The target was a bacterial four-helix bundle protein: MNDLKDRTKKFALDVIRLCAQFPKSPEFQIITRQLMRSATSVAANYRAACRGKSKADFISKLSTVEEEADESLLWLEMLIELSQKAIPELRRLENEAQQLVAIMVSSKKTARGGDKGRP

The starting binder was an antibody Fv: VH: QVQLQQSGPRLVRPSQTLSLTCAISGDSVDSKFVFWSWIRQSPSRGLEWLGRTPYEKRWRNDYAVSVKSRITVNPDTSRNQFTLQLNSVTPEDTALYYCARSSIGGDDYLGALGYWGQGTLVTVSS VL: QSALTQPASVSGSPGQSITISCTGTSSEGVDYDFVSWYQQHPDKAPKVLLYEVSKRPSGVSSRFSGSKSGNTASLTISGLQAEDQADYHCSSIASRMRYVFGGGTKLTVL

Predicted structure:
């Protein structure tokens, strides 16, 4: 999966599917609703960045994607702490959120022309 | 059982920095699933959420757009407190300032600002 | 200014019931399942009256009840008493664990 539009969309959908598996108690409801909002925002804002009209607009939208991916990472970490059992999909999505943050940092550096492109 | 005790100056001159401290007892500033906020209240604006501490060291502070360029909120685990700094104040920053605690895990008042400091009336005047 | 709209004032006589509304817009990212209500007497900090729309903390009278429908939460005070005269604020969780407040409602007991 080399297309970041597809990858960020898949991330959002996988998060939504994961969130449906948690208990309906209030603490899980707060966290999963926040996570679903931030994860879908990652996908939506990355898609918007690809339609960006200028370098500055692109960089601005990637900063939003980075922030939403970092927020998603936080909620995933909280779900790991609240869960009493190992959930491999939860760990996988935590790692994916962390990777998306790093990708946005690298993509912004490339867009500014401060570094060579990164894969 | 959780108690929040505020301290700081009550008079600040325009262009100076407003600094307030909120000391915590009955809980820790780095407790999991807990967020620490500053809120202010004025007759013209009512209650206005200003910002919160970062959650652990991984998540940045978040602040209201109206003050984002001038505000810093920091935890201090060694003294079990958190602080507000608001730079370049004007008379519009005159308000009653509160610190507050919210929790999203296994606690009373889940999702609410369940515990409040006593309030500090700060006047910004020449 | 305010993401949540409350009436500026409400009045009632002792023994009556009154309702205070709290209405948001769908564009604010407010979680209407986590609306809280705060009572504030003069010169006092706000105190939690209700959380999670309708849950009462220990020590809060059953005369206070809460509900919601769509993007509107309601606080109802039955059997109105003189000490209920106070300011009432609604609040909710928004994105990124921010909090938003209504403009506040001054309740006068006649």
């Amino acid at each position: 999966m080399n297309d970041l539009k597809d990858r960020t969309k898949k991330f959002a959908l996988d998060v939504i599917r994961l969130c449906a598996q948690f208990p309906k108690s209030p603490e899980f409801q707060i966290i999963t609703r926040q996570l679903m909002r931030s994860a879908t925002s990652v996908a939506a804002n990355y898609r918007a960045a690809c339609r960006g009209k200028s370098k500055a607009d692109f960089i601005s939208k990637l900063s939003t994607v980075e922030e939403e991916a970092d927020e998603s990472l936080l909620w995933l970490e909280m779900l790991i702490e609240l869960s009493q059992k190992a959930i491999p999909e939860l760990r996988r999505l935590e790692n994916e959120a962390q990777q998306l943050v790093a990708i946005m940092v690298s993509s912004k550096k490339t867009a500014r022309g401060g570094d060579k492109g990164r894969p | 059982q959780v108690q929040l005790q505020q301290s700081g100056p009550r008079l600040v001159r325009p262009s100076q920095t407003l600094s307030l401290t909120c000391a915590i007892s009955g809980d820790s500033v780095d407790s999991k699933f807990v967020f620490w906020s500053w809120i202010r209240q004025s007759p013209s604006r009512g209650l206005e959420w200003l910002g919160r501490t970062p959650y652990e060291k991984r998540w940045r502070n978040d602040y209201a757009v109206s003050v984002k360029s001038r505000i810093t909120v920091n935890p201090d685990t060694s003294r079990n407190q958190f602080t507000l700094q608001l730079n370049s104040v004007t008379p519009e920053d005159t308000a009653l300032y509160y610190c507050a605690r919210s929790s999203i895990g296994g606690d009373d008042y889940l999702g609410a600002l369940g515990y409040w400091g006593q309030g500090t009336l700060v006047t910004v005047s020449s | 200014q305010s993401a949540l709209t409350q009436p500026a004032s409400v009045s009632g006589s002792p023994g009556q019931s009154i309702t205070i509304s709290c209405t948001g817009t769908s564009s604010e990212g407010v979680d209407y399942d986590f609306v809280s209500w705060y009572q504030q007497h003069p010169d006092k900090a706000p105190k939690v009256l209700l959380y999670e729309v309708s849950k009462r903390p220990s020590g809060v009278s059953s005369r206070f009840s809460g509900s919601k429908s769509g993007n509107t939460a309601s606080l109802t005070i039955s059997g109105l008493q003189a000490e209920d005269q106070a300011d009432y604020h609604c609040s909710s969780i928004a994105s990124r664990m921010r909090y938003v407040f209504g403009g506040g409602t001054k309740l006068t007991v006649l």

Binder residues carry H: (heavy) or L: (light) and are numbered sequentially along each chain; unprefixed residues belong to the target. The helical site had a nonpolar stretch formed by Pro26, Ile30, Ile31, Leu74, Trp75, Met78 and Leu82. Around it lay Gln34, the basic Arg33 and Arg37, and the acidic Glu71, Glu77 and Glu81. All structures and outcomes were computed, not measured.

The first variant combined H:p.Phe35Trp in CDR-H1 with L:p.Met97Asp in CDR-L3 and ranked far below the starting baseline. Both original side chains had rested against Trp75, and H:Phe35 also against Met78. No reliable pose emerged, so the cause was uncertain, though a carboxylate would plausibly be a poor partner for the nonpolar face of Trp75.

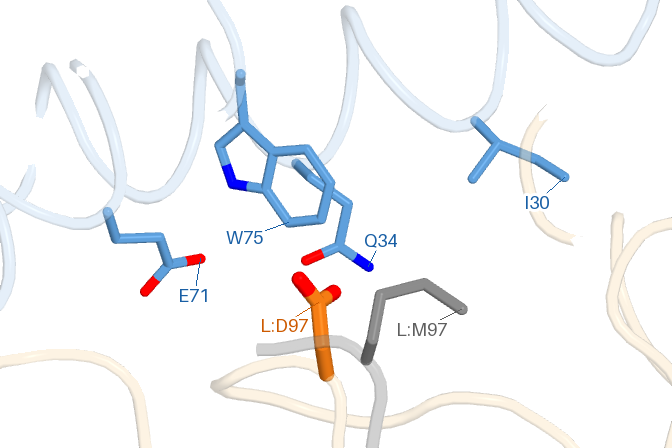
L:p.Met97Asp is laid onto the starting pose, with the old side chain gray, the new one orange, and target residues Ile30, Gln34, Glu71 and Trp75 blue. In every panel, a dashed line is a polar contact in that particular model; a bond that most other predictions lack is treated as absent in the text.

Pairing H:p.Leu110Ile in CDR-H3 with L:p.Ala94Ile in CDR-L3 was favored by the calculation, and both were carried forward. H:Leu110 had covered Pro26, Glu27 and Ile30, whereas isoleucine met only Pro26. L:Ile94 preserved the backbone hydrogen bond to Gln34, while L:Arg96 lost its salt bridge to Glu71. These contacts did not explain the gain.

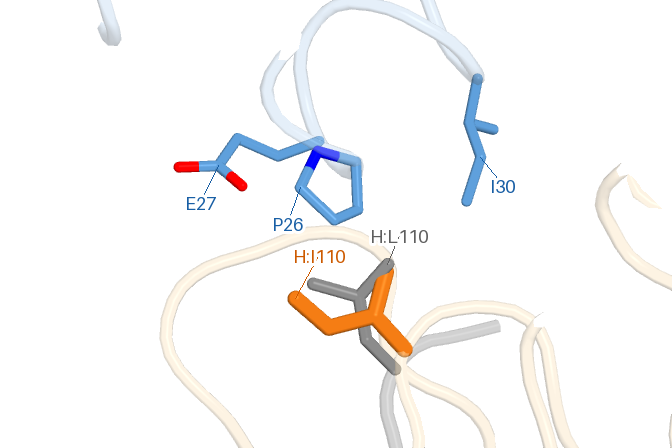
H:p.Leu110Ile is shown beside Pro26, Glu27 and Ile30.

Together, H:p.Phe33Met, H:p.Phe35Asn and L:p.Asp33Asn were predicted to weaken binding. In CDR-H1, H:Met33 kept Leu82 but traded Met78 for Glu81, and H:Asn35 lost the phenylalanine's marginal contact with Met78. In CDR-L1, neutral L:Asn33 still touched Arg33 but could not form a salt bridge. Thinner cover of Met78 and the missing charge may both have mattered, although salt bridges also shifted elsewhere.

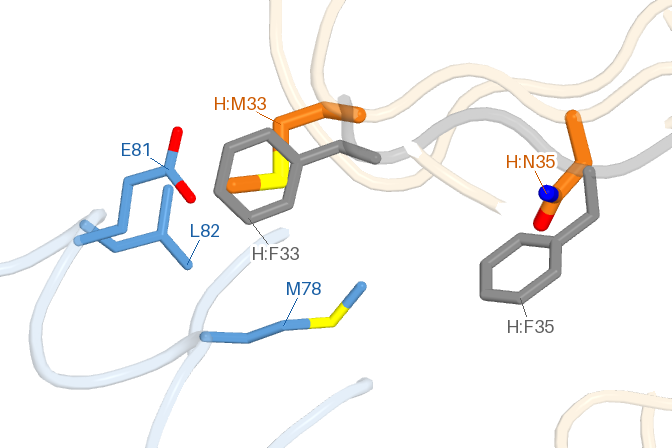
H:p.Phe33Met and H:p.Phe35Asn appear with Met78, Glu81 and Leu82.

The calculation strongly disfavored the combination of H:p.Arg58Tyr, H:p.Ile104Thr and H:p.Gly111Leu. H:Arg58 in CDR-H2 had paired with Glu77; in CDR-H3, H:Ile104 had lain against Ile30, Ile31 and Met78, and H:Gly111 had grazed Ile30. The variant could not be placed with confidence. A lost charge pair, a hydroxyl on a nonpolar patch and crowding at the former glycine were all possible causes.

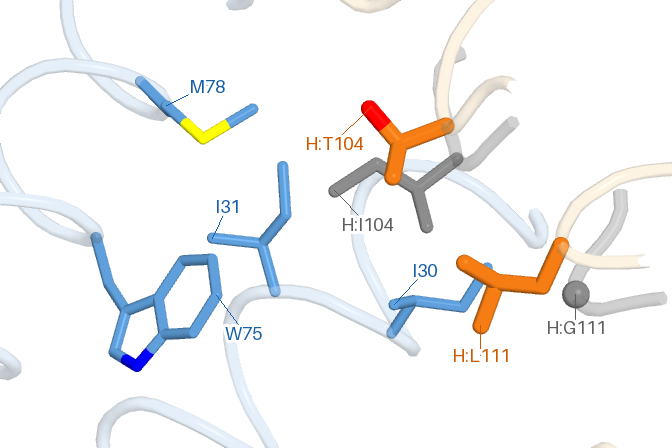
H:p.Ile104Thr and H:p.Gly111Leu are drawn with Ile30, Ile31, Trp75 and Met78.

The reversion H:p.Ile110Leu, made with L:p.Ile93Val in CDR-L3, ranked lower than the baseline. Leucine reached Glu27 as well as Pro26, but the shorter L:Val93 only brushed Ile30 and Gln34, where isoleucine had packed against Ile30. L:Phe34 also lost Gln29. Looser packing around Ile30 was a plausible cost, though neither mutation was tested alone.

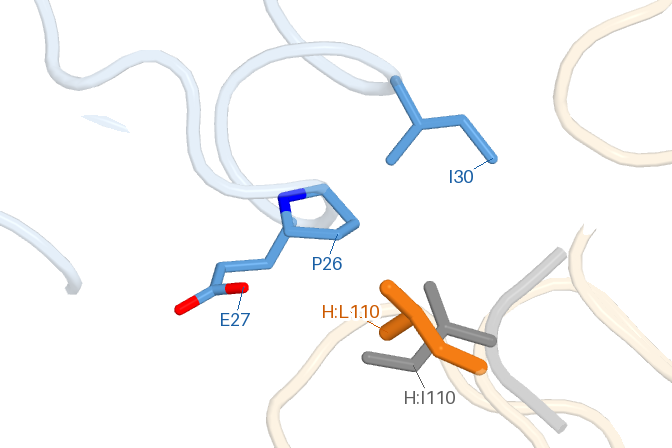
H:p.Ile110Leu is shown beside Pro26, Glu27 and Ile30.

A variant carrying H:p.Tyr55Arg, H:p.Arg60Leu and L:p.Arg96Leu was predicted to weaken binding greatly. In the baseline CDR-H2, H:Tyr55 had covered Leu74 and Met78, and H:Arg60 had touched Glu67. L:Arg96 had lain against Glu71 with a backbone hydrogen bond to Gln34. Placing a charge on Leu74 and Met78 may have hurt, but without a dependable pose this remained conjecture.

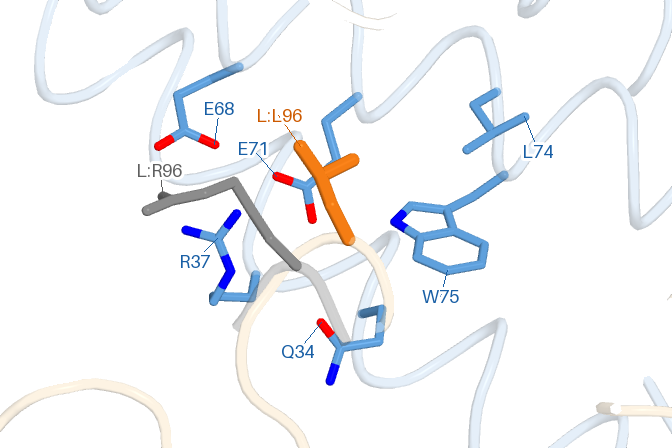
L:p.Arg96Leu appears with Gln34, Arg37, Glu68, Glu71, Leu74 and Trp75.

With H:p.Glu56Phe in CDR-H2 and L:p.Met97Leu, the design ranked higher and became the baseline. H:Glu56 had sat close to the similarly charged Glu81. Phenylalanine made no persistent contact in this model, so any benefit from it probably came from relieving repulsion. L:Leu97 retained methionine's packing against Gln34 and Trp75, keeping that spot nonpolar, while H:Trp59 lost Trp75.

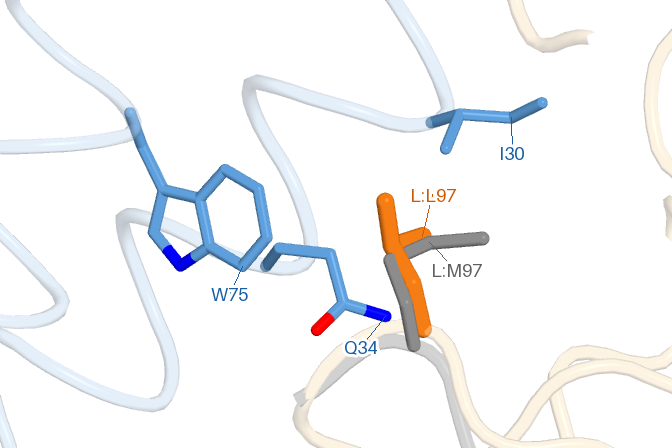
L:p.Met97Leu is drawn with Ile30, Gln34 and Trp75.

Next, H:p.Tyr55Val, H:p.Arg58Leu and L:p.Glu52Ile were jointly disfavored. The smaller H:Val55 held Met78 but no longer reached Leu74, and H:Leu58 touched Glu77 without arginine's salt bridge. L:Ile52 in CDR-L2 met Pro26 just as glutamate had, making the heavy-chain losses the likelier explanation.

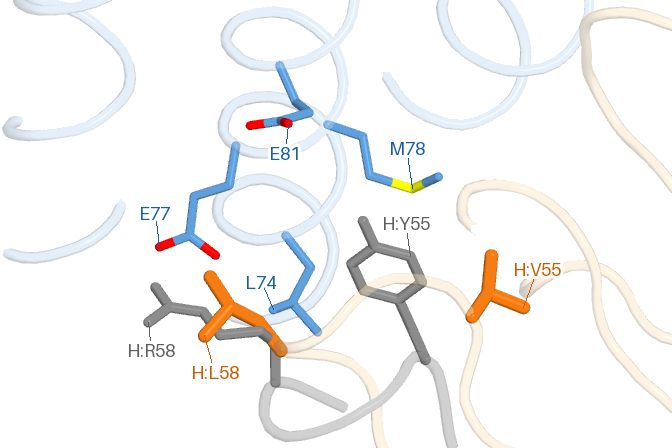
H:p.Arg58Leu and H:p.Tyr55Val are shown with Leu74, Glu77, Met78 and Glu81.

Introducing H:p.Phe33Trp with L:p.Arg96Thr lowered the ranking. Tryptophan contacted the same Met78, Glu81 and Leu82, gaining no partner for its extra bulk. L:Thr96 kept the backbone bond to Gln34 and still touched Glu71, but lacked the salt bridge that arginine had regained in this baseline. That suggested a role for positive charge there.

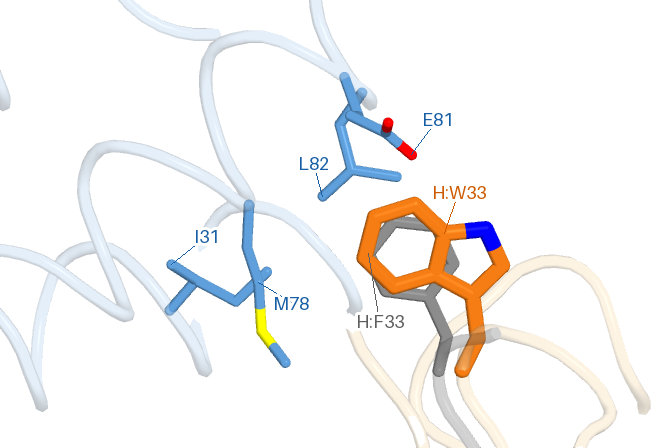
H:p.Phe33Trp appears beside Ile31, Met78, Glu81 and Leu82.

H:p.Ile110Arg together with L:p.Phe34Met in CDR-L1 was predicted to weaken binding. Arginine extended beyond Pro26 to Glu27 and Ile30 without forming a salt bridge. The L:Phe34 ring had spanned Pro26, Gln29 and Ile30, whereas methionine reached only Ile30. A flat ring probably suited that surface better than a flexible chain.

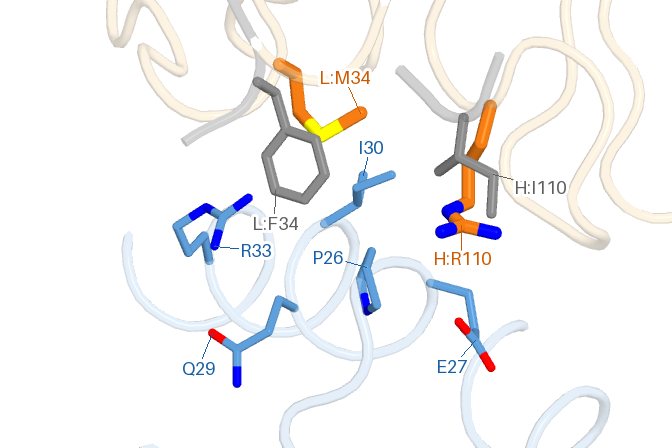
L:p.Phe34Met and H:p.Ile110Arg are drawn with Pro26, Glu27, Gln29, Ile30 and Arg33.

Combining H:p.Phe35Leu and H:p.Ile104Val left the ranking about level, and the baseline stood. H:Leu35 gave up the contact with Met78, while H:Val104 retained both Ile30 and Ile31. Smaller side chains that stayed hydrophobic appeared tolerable here.

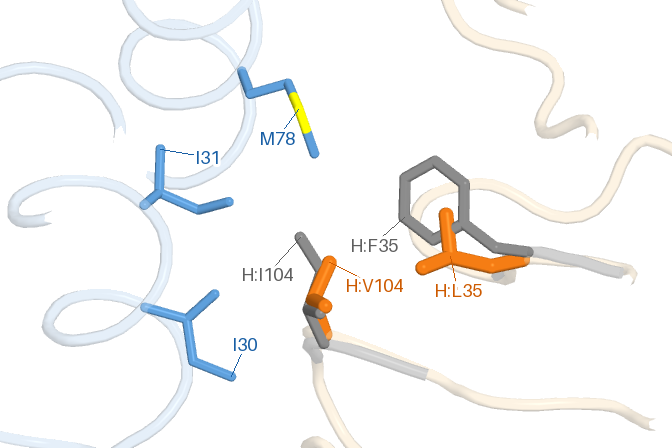
H:p.Ile104Val and H:p.Phe35Leu are shown with Ile30, Ile31 and Met78.

The set of H:p.Pro54Leu, H:p.Ile104Val and L:p.Arg96Lys was predicted to strengthen binding, and all three were kept. In CDR-H2, H:Leu54 reached Leu74, where proline had made no lasting contact. H:Val104 again held Ile30 and Ile31. L:Lys96 formed salt bridges with Glu68 as well as Glu71, despite lying near Arg37. Elsewhere, H:Phe35 gained Trp75 and L:Leu97 gained Ile30. Added nonpolar packing and the extra charge pair could each have contributed.

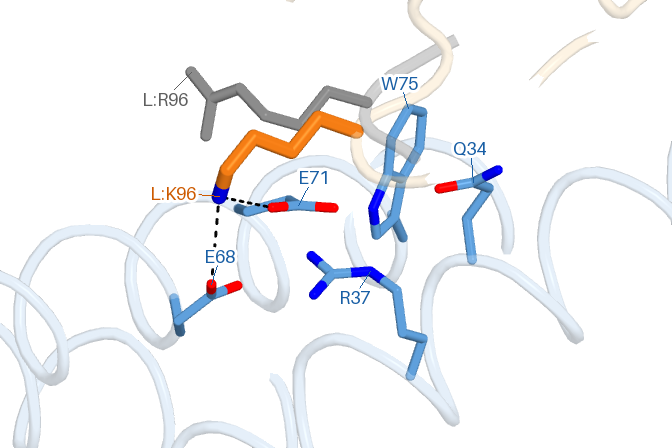
L:p.Arg96Lys appears with Gln34, Arg37, Glu68, Glu71 and Trp75.

Against that baseline, H:p.Val104Met with L:p.Phe34Met ranked lower. Each methionine touched only Ile30, so H:Met104 lost Ile31 and L:Met34 lost Pro26 and Gln29. The contacts of H:Phe35 with Trp75 and H:Leu54 with Leu74 also disappeared. This reinforced the case for a ring at L:34, although it was never replaced alone.

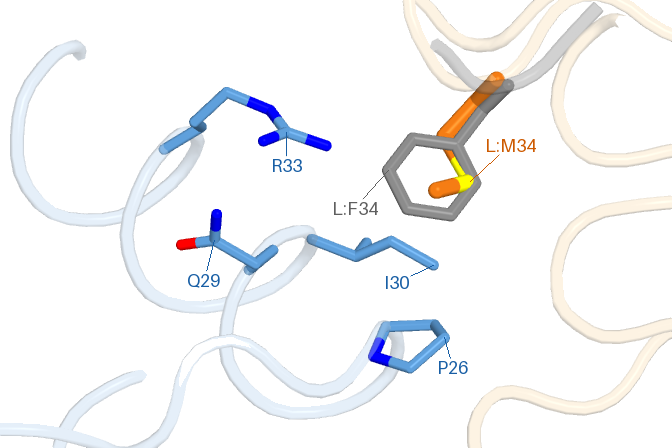
L:p.Phe34Met is drawn beside Pro26, Gln29, Ile30 and Arg33.

H:p.Lys57Ser in CDR-H2 plus the reversion L:p.Lys96Arg made little predicted difference, and neither was adopted. Serine lost a salt bridge to Glu94 and only skimmed Glu77. L:Arg96 kept its bridge to Glu71 but lost Glu68, while escaping the proximity to Arg37. Either basic residue seemed to serve, so lysine may not have driven the earlier gain.

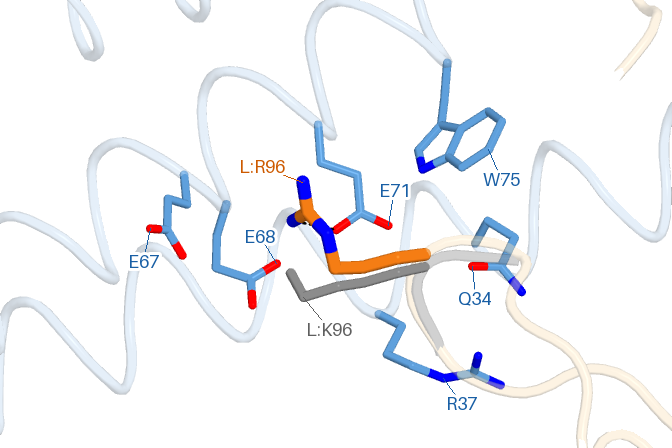
L:p.Lys96Arg is shown with Gln34, Arg37, Glu67, Glu68, Glu71 and Trp75.

A variant with H:p.Arg60Lys and L:p.Asp31Asn in CDR-L1 ranked about the same, leaving the baseline unchanged. H:Lys60 kept the Asp70 salt bridge and Leu74 packing, but lost Glu77 and a hydrogen bond to the Asp70 backbone. Arg33 lost its bridges to both L:31 and L:Asp33, though it touched L:Asn31 and gained a backbone hydrogen bond from L:Val30, which perhaps compensated.

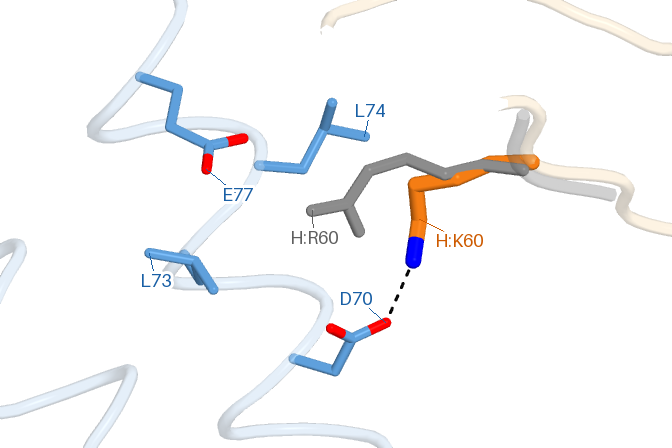
H:p.Arg60Lys appears beside Asp70, Leu73, Leu74 and Glu77.

The best design ranked far above the start and had a confidently predicted interface: VH: QVQLQQSGPRLVRPSQTLSLTCAISGDSVDSKFVFWSWIRQSPSRGLEWLGRTLYFKRWRNDYAVSVKSRITVNPDTSRNQFTLQLNSVTPEDTALYYCARSSVGGDDYIGALGYWGQGTLVTVSS VL: QSALTQPASVSGSPGQSITISCTGTSSEGVDYDFVSWYQQHPDKAPKVLLYEVSKRPSGVSSRFSGSKSGNTASLTISGLQAEDQADYHCSSIISKLRYVFGGGTKLTVL

It carried H:p.Pro54Leu, H:p.Glu56Phe, H:p.Ile104Val, H:p.Leu110Ile, L:p.Ala94Ile, L:p.Arg96Lys and L:p.Met97Leu. In its model, H:Phe56 lay across Leu74, Glu77, Met78 and Glu81, while H:Tyr55 and H:Trp59 were no longer among the contacts, suggesting that CDR-H2 had rearranged.

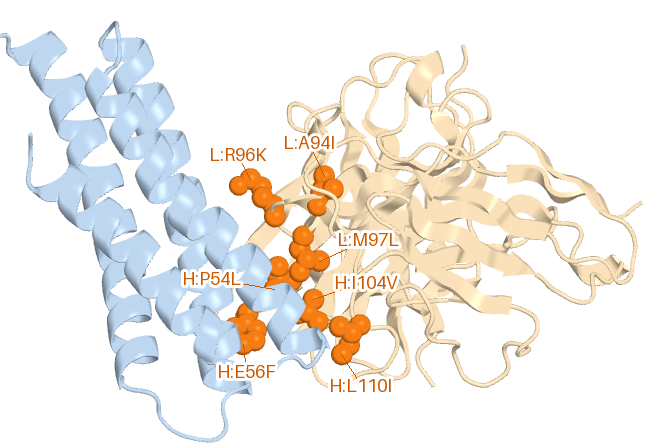
The final complex is shown with the target pale blue, the binder pale orange and the mutated side chains as orange spheres.

Overall, the predictions favored hydrophobic cover over two patches. Around Pro26, Ile30 and Ile31, that meant an aromatic L:Phe34, isoleucine at L:93 and H:110, and valine or isoleucine at H:104. From Leu74 to Leu82, it meant H:Phe33, H:Leu54, H:Phe56, L:Leu97 and phenylalanine or leucine at H:35. At the margins, the favored designs kept CDR-L3 backbone bonds to Gln34 and placed basic side chains at L:96 near Glu71 and at H:58 and H:60 near Asp70 and Glu77. Salt bridges to Arg33 and Glu94 appeared more dispensable.

Because mutations always came in groups, these preferences were inferences. With that caution, the calculations argued against an acid facing Glu81, polar or charged replacements at H:35, H:104 or L:97, removal of the positive charge at H:58 or L:96, and loss of the L:Phe34 ring.